The target is a DUF4279 domain-containing protein from Planctomycetia.

Target sequence: MESSYANTDFDLRSSKPFDVLNAELSDACCILHYAESKDGTWSASYEADRLNDSATNDILAFIGVLDRLTEVAKQQLIECTTRDFNVGVNCWDTWGYNIGLSASTVSAVANVGCSISFTLYPMREPDGTPKIDEDGG

Starting nanobody, numbered sequentially: QVQLVESGGGLVRTGGSLRLSCAASGSGVNIYLTKWYRQAPGLQREWIATIRKNRPPYYASSVEGRFTGSRENEETVYLYLNNLEPEDTAVYYCEVRLSGRKPFYWGQGTQVTVSS

Modelled complex:
């Protein structure tokens, strides 16, 4: 079994609603959720409208969407307390997995005021037993 | 070509449980993403859960801690409804995206009725 790229989410958090931004991102991307939490903060997550096979391509697709936002949506984006590209990786324990981002991708993320983070999904439960593959393969 | 069927709804008493099913059939189907919604009569459709391959589910605050979603296999996703209340009475819909396919597919809905 080999480690693999899962997907990249664009994650937002804000102290107030960002309805205009959410509407424009929902039109251009695949919305996963947009909701108020019990503590009164607002959060949303999106993935690219078209699933890509690399983090670079998913991030660049999102940056294209962010560049085309209206000025109201851009203002709501700036007001978010979290603006993060979260790269997901399915991890197996046999070989290292190299997942890289090009210099131009890193520069583009920084230029739009966003961060990059990684979530690594281990193949083992906390007790060391292998997880059952729910996909059947 | 692709068919999507929701099932598992019914009548239960307050505090009861149900398991809703969202099943896809057709050539080469593999559910990647499932969103669950519900709509009570006269109300707007409410998003309640998002279940994806290889990521933790998201839940609306109205159902968090009571509802649990899980992928059964490539063709079927479940939503477990626990500690049901009369306010959970609604038609429940799933919306899915299949791996390698761009469009979302919708089911016809399954009725959940919670009696006091």
């Amino acid at each position: 079994m080999e480690s693999s790229y899962a997907n990249t989410d664009f994650d937002l958090r804000s102290s107030k609603p960002f309805d205009v931004l959410n509407a424009e991102l929902s039109d251009a991307c695949c919305i996963l959720h947009y909701a108020e939490s019990k503590d009164g903060t607002w959060s949303a997550s999106y993935e690219a409208d078209r699933l890509n096979d690399s983090a670079t391509n998913d991030i660049l697709a999102f940056i294209g969407v962010l560049d085309r936002l209206t000025e109201v949506a851009k203002q709501q984006l700036i007001e978010c307390t979290t603006r993060d590209f979260n790269v997901g990786v399915n991890c197996w324990d046999t070989w290292g997995y190299n997942i890289g981002l090009s210099a131009s991708t890193v520069s583009a993320v920084a230029n739009v005021g966003c961060s990059i983070s990684f979530t690594l999904y281990p193949m083992r439960e906390p007790d060391g037993t292998p997880k059952i593959d729910e996909d059947g393969g | 070509q692709v068919q999507l069927v929701e099932s598992g709804g019914g009548l239960v008493r307050t505090g009861g449980s149900l398991r809703l099913s969202c099943a896809a059939s057709g050539s080469g189907v593999n559910i990647y993403l499932t969103k669950w919604y519900r709509q009570a009569p006269g109300l707007q459709r409410e998003w309640i859960a998002t279940i994806r391959k290889n990521r933790p589910p998201y839940y609306a605050s109205s159902v968090e801690g009571r509802f649990t979603g899980s992928r059964e296999n490539e063709e079927t996703v479940y939503l477990y409804l626990n500690n049901l209340e009369p306010e959970d009475t609604a038609v429940y819909y799933c919306e899915v995206r299949l791996s390698g396919r761009k469009p979302f597919y919708w089911g016809q809905g399954t009725q959940v009725t919670v009696s006091s």

All structures and outcomes here are computed predictions, and none has been confirmed by experiment.

What does Y58I do in the binder's CDR2? The modelled interface improves, and this mutant becomes the working design. Tyr58 rests against the target's Leu32 and His33 and hydrogen-bonds to Ser45; isoleucine keeps only the packing. The pose shifts, bringing binder Arg55 against target Asn7 and letting binder Ser61 hydrogen-bond to the backbone of target Lys38. A compact hydrophobic side chain may allow a better fit.

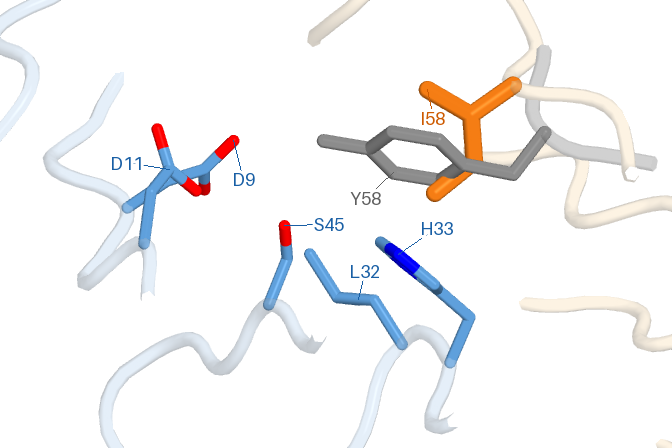
Y58I near target Leu32, His33 and Ser45, with the old side chain gray, the new one orange and target residues blue. Each close-up shows one of several predicted models, with close polar atoms joined by dashes; only those that persist from model to model count as bonds in the text.

How does T50M, also in CDR2, fare? It ranks far lower. Binder Thr50 lies against target Leu32 and hydrogen-bonds to its backbone, whereas the mutant cannot be placed reliably. Methionine is longer and lacks the hydroxyl, and either difference could matter.

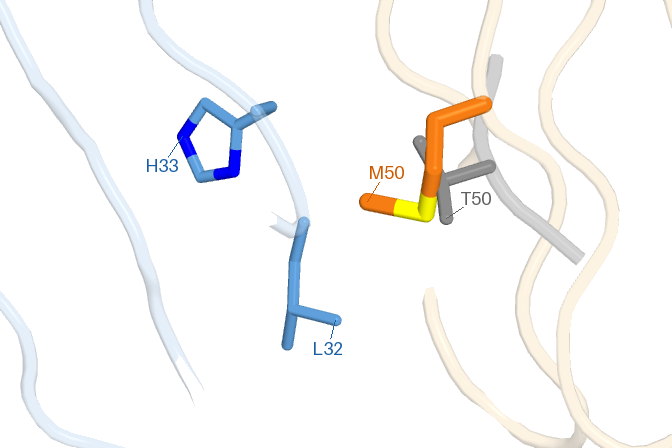
T50M beside target Leu32 and His33.

What happens with T50L+R55F? The modelled interface deteriorates sharply, leaving no dependable pose. Leucine lacks Thr50's hydroxyl. Phenylalanine cannot reproduce the hydrogen bonds from binder Arg55 to target Asn7, Asn86 and Tyr121, or its salt bridge with Asp9. Neither edit can be blamed alone.

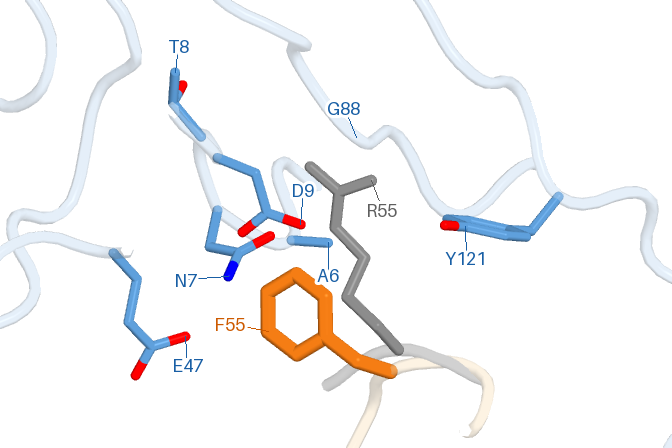
R55F, laid onto the earlier pose, near target Asn7, Asp9 and Tyr121.

Where does T50I+P56L rank? Far below the working design. The pose shifts, and Ile50 touches target Leu32 without the backbone hydrogen bond. In CDR2, Leu56 meets target Tyr121 as proline did. The missing hydroxyl is common to all three position 50 mutants, making it a plausible cause, though losing proline's rigidity could contribute here.

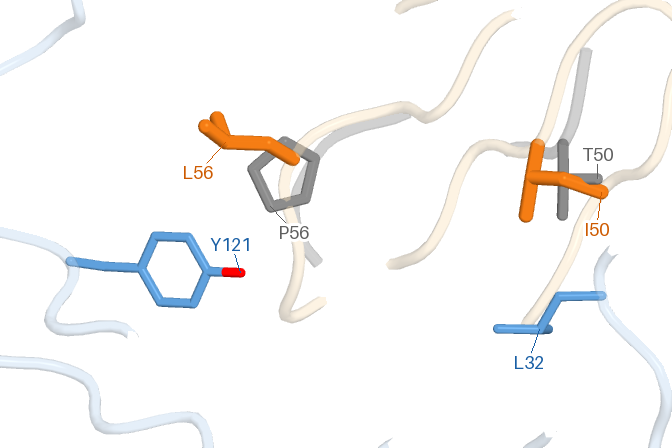
T50I+P56L with target Leu32 and Tyr121.

What follows from R52L+I58T in CDR2? The modelled interface deteriorates greatly, and the binder's placement becomes uncertain. Binder Arg52 forms salt bridges with target Asp9 and Glu47 and leans on Leu32. Leucine cannot pair with those acids, while threonine offers Leu32 and His33 less hydrophobic surface than Ile58. Either loss may be responsible.

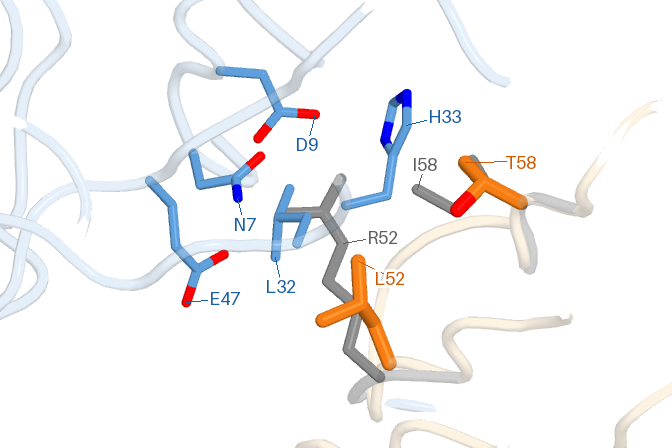
R52L+I58T, laid onto the earlier pose, near target Asp9, Leu32, His33 and Glu47.

What is the effect of K53R+R97K? This mutant ranks higher and becomes the working design. In CDR2, Lys53 has no stable partner, and arginine only grazes target Asp135. In CDR3, Lys97 keeps Arg97's contact with target Cys30 but loses the salt bridge to Asp49. These contacts do not explain the gain, and neither edit is tested separately.

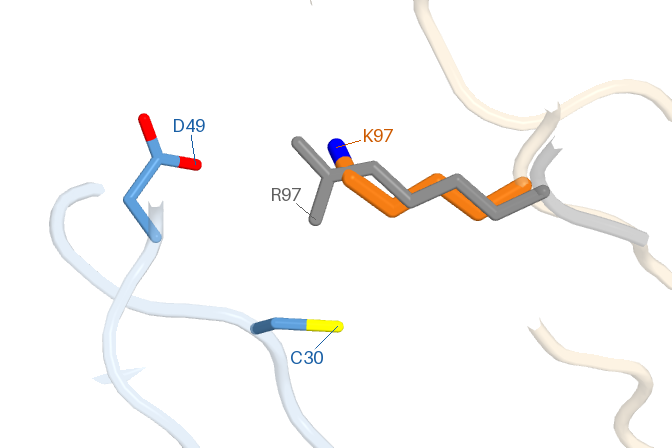
R97K near target Cys30 and Asp49.

How does the binder respond to L33P in CDR1? Its rank is essentially unchanged, so Leu33 stays. Proline keeps leucine's contact with target Leu32 and adds Cys30. Binder Asn54 gains contacts with target Ala6 and Asn90, but binder Tyr32 loses its hydrogen bond to Glu47 and its packing against Leu51. These and other exchanges may cancel out.

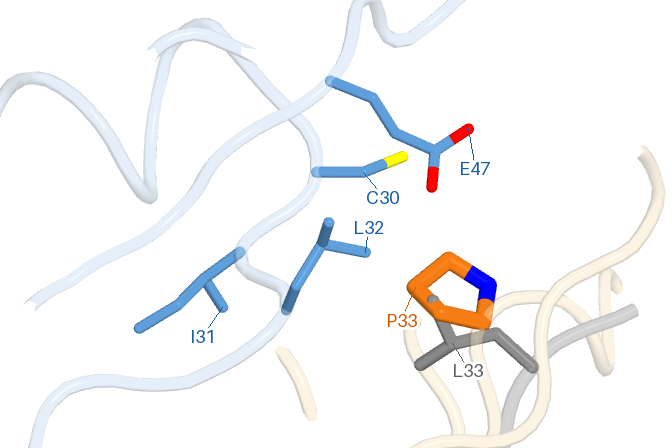
L33P near target Cys30, Ile31, Leu32 and Glu47.

What comes of R55I+R101Y? The modelled interface holds level, and the pair is not kept. Ile55 still sits against target Asn7 and Tyr121 but gives up arginine's hydrogen bonds and salt bridge. Position 101, in CDR3, has no lasting contact either way. New bonds from binder Arg53 to target Asp135 and from binder Asn54 to Glu134 may compensate, so Arg55's polar network appears replaceable.

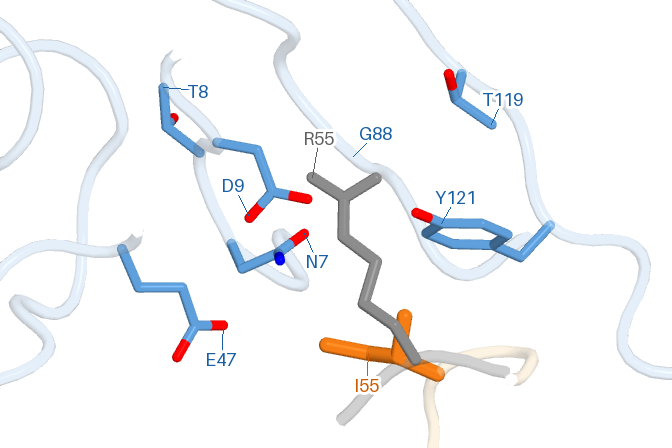
R55I near target Asn7, Asp9 and Tyr121.

What does R52S do on its own? The rank falls steeply, and no reliable pose emerges. Serine is too short and has no charge to bridge target Asp9 and Glu47, and it offers Leu32 little surface. This single edit suggests that Arg52 is an anchor.

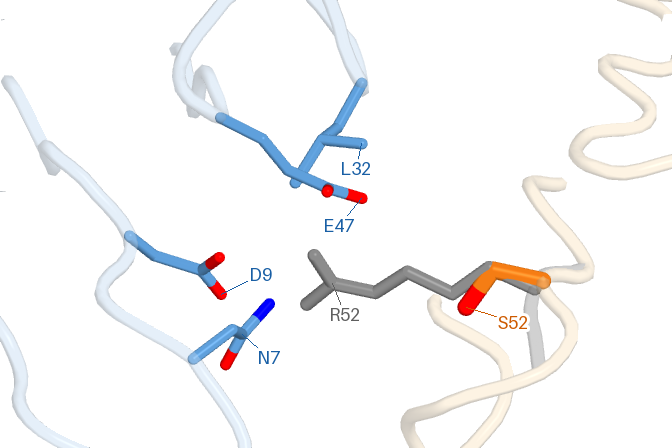
R52S, laid onto the earlier pose, near target Asp9, Leu32 and Glu47.

How does F104L in CDR3 compare? It ranks about the same and is not carried forward. Phe104 only brushes target Cys30 and Ile31, and leucine makes no persistent contact, so the ring probably contributes little.

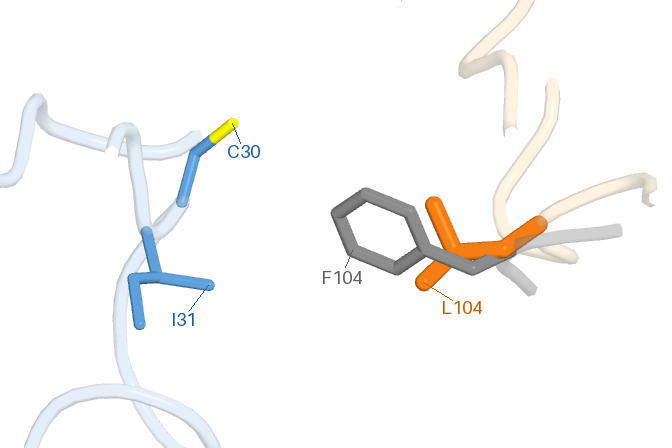
F104L beside target Cys30 and Ile31.

What happens when the binder takes L33D? The modelled interface deteriorates severely, with no trustworthy placement. Leu33 makes a nonpolar contact with target Leu32. Aspartate would put a charge there, near the target's acidic Glu47, so both burial of that charge and repulsion are possible costs.

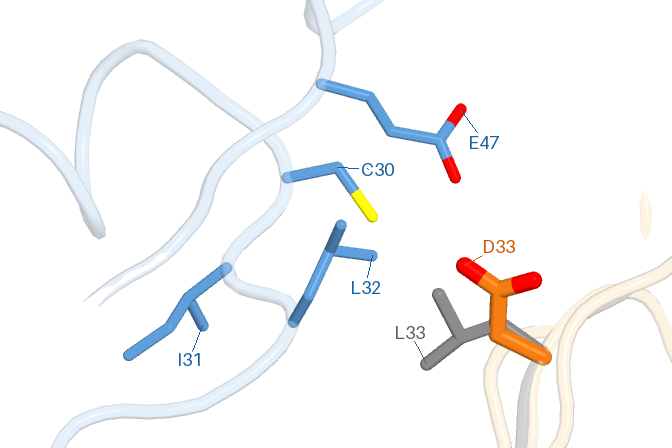
L33D, laid onto the earlier pose, near target Leu32 and Glu47.

And what of the opposite charge, L33R? It also ranks far lower and cannot be docked with confidence. Repulsion from target Glu47 cannot explain both mutants. Since proline is tolerated, the spot beside target Leu32 more likely needs a compact, nonpolar residue.

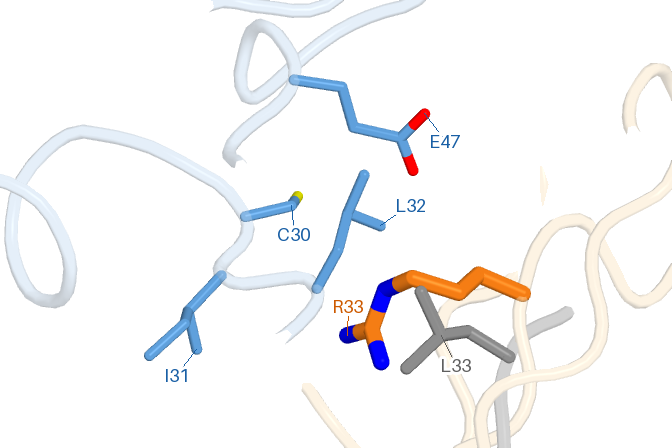
L33R near target Cys30, Ile31, Leu32 and Glu47.

Where does I58K stand? It ranks lower than the working design. Lysine still touches target Leu32, as isoleucine does, but its flexible, charged side chain probably suits that hydrophobic neighbor less well.

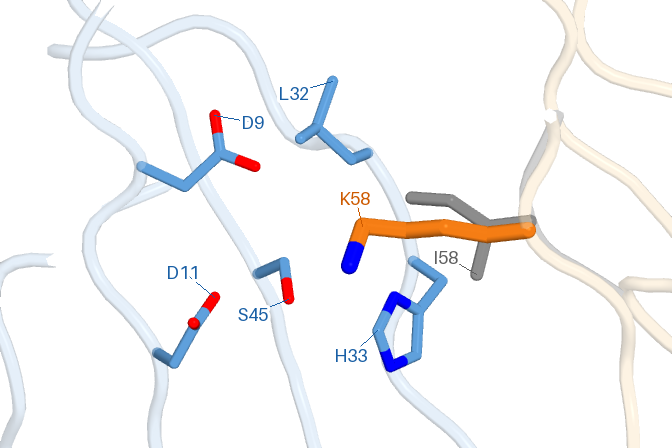
I58K near target Leu32 and His33.

What does I58S do at the same position? The modelled interface deteriorates markedly. Serine loses the contact with target Leu32, although binder Lys35 gains a hydrogen bond to the backbone of target Ile31. Position 58 seems to need enough nonpolar bulk to cover Leu32.

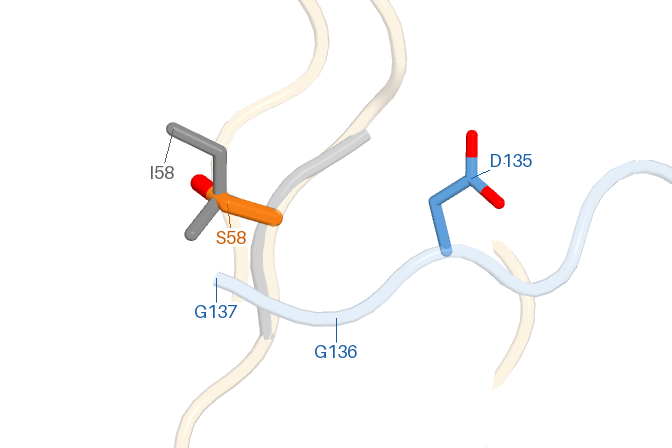
I58S, with the old binder laid onto the new pose, and target Asp135, Gly136 and Gly137.

What results from S99E in CDR3? The modelled interface improves, and the edit joins the working design. Neither serine nor glutamate makes a consistent contact with the target, so the contacts leave this gain unexplained.

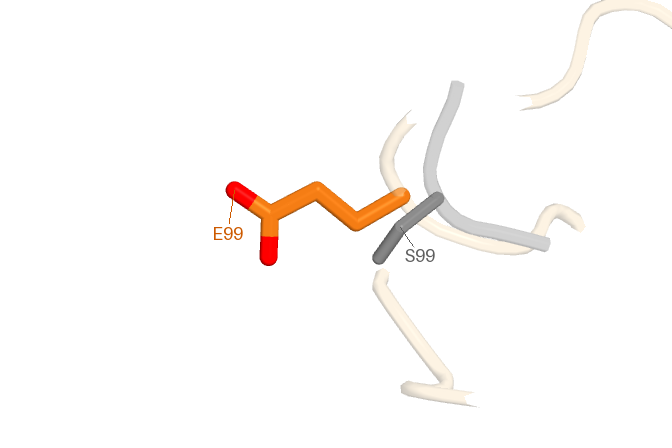
S99E, with no target residue close enough to be drawn.

The best design overall carries K53R+Y58I+R97K+S99E. It ranks far higher than the starting nanobody, and its interface is predicted with moderate confidence.

Final sequence: QVQLVESGGGLVRTGGSLRLSCAASGSGVNIYLTKWYRQAPGLQREWIATIRRNRPPIYASSVEGRFTGSRENEETVYLYLNNLEPEDTAVYYCEVKLEGRKPFYWGQGTQVTVSS

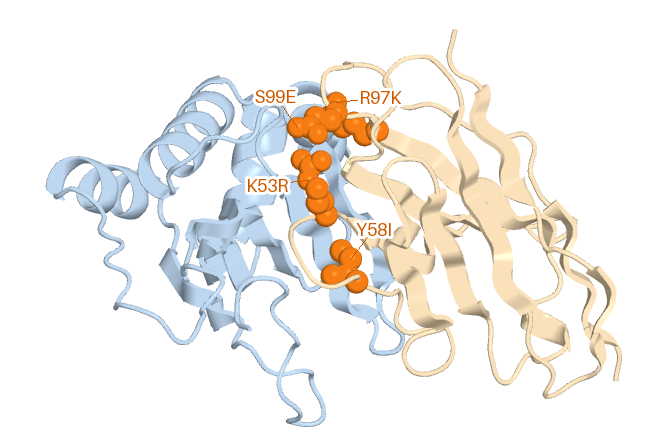
The final complex, with the target pale blue, the binder pale orange and the changed side chains as orange spheres.

The predictions favor a binder that surrounds the target's Leu32 and pairs with the acids nearby. They prefer threonine at binder position 50, bonding to the Leu32 backbone, and arginine at 52, reaching target Asp9 and Glu47. Position 58 does best with a branched hydrophobic side chain, and 33 accepts leucine or proline.

Around this core, binder Tyr32 meets target Glu47 and Leu51, Lys35 bonds to the Ile31 backbone, and Trp47 covers His33 and Ala35, though none of these binder residues is varied. Binder positions 55 and 104 appear more forgiving. The predictions disfavor larger hydrophobic residues at 50, loss of the arginine at 52, either charge at 33, and small polar or charged side chains at 58.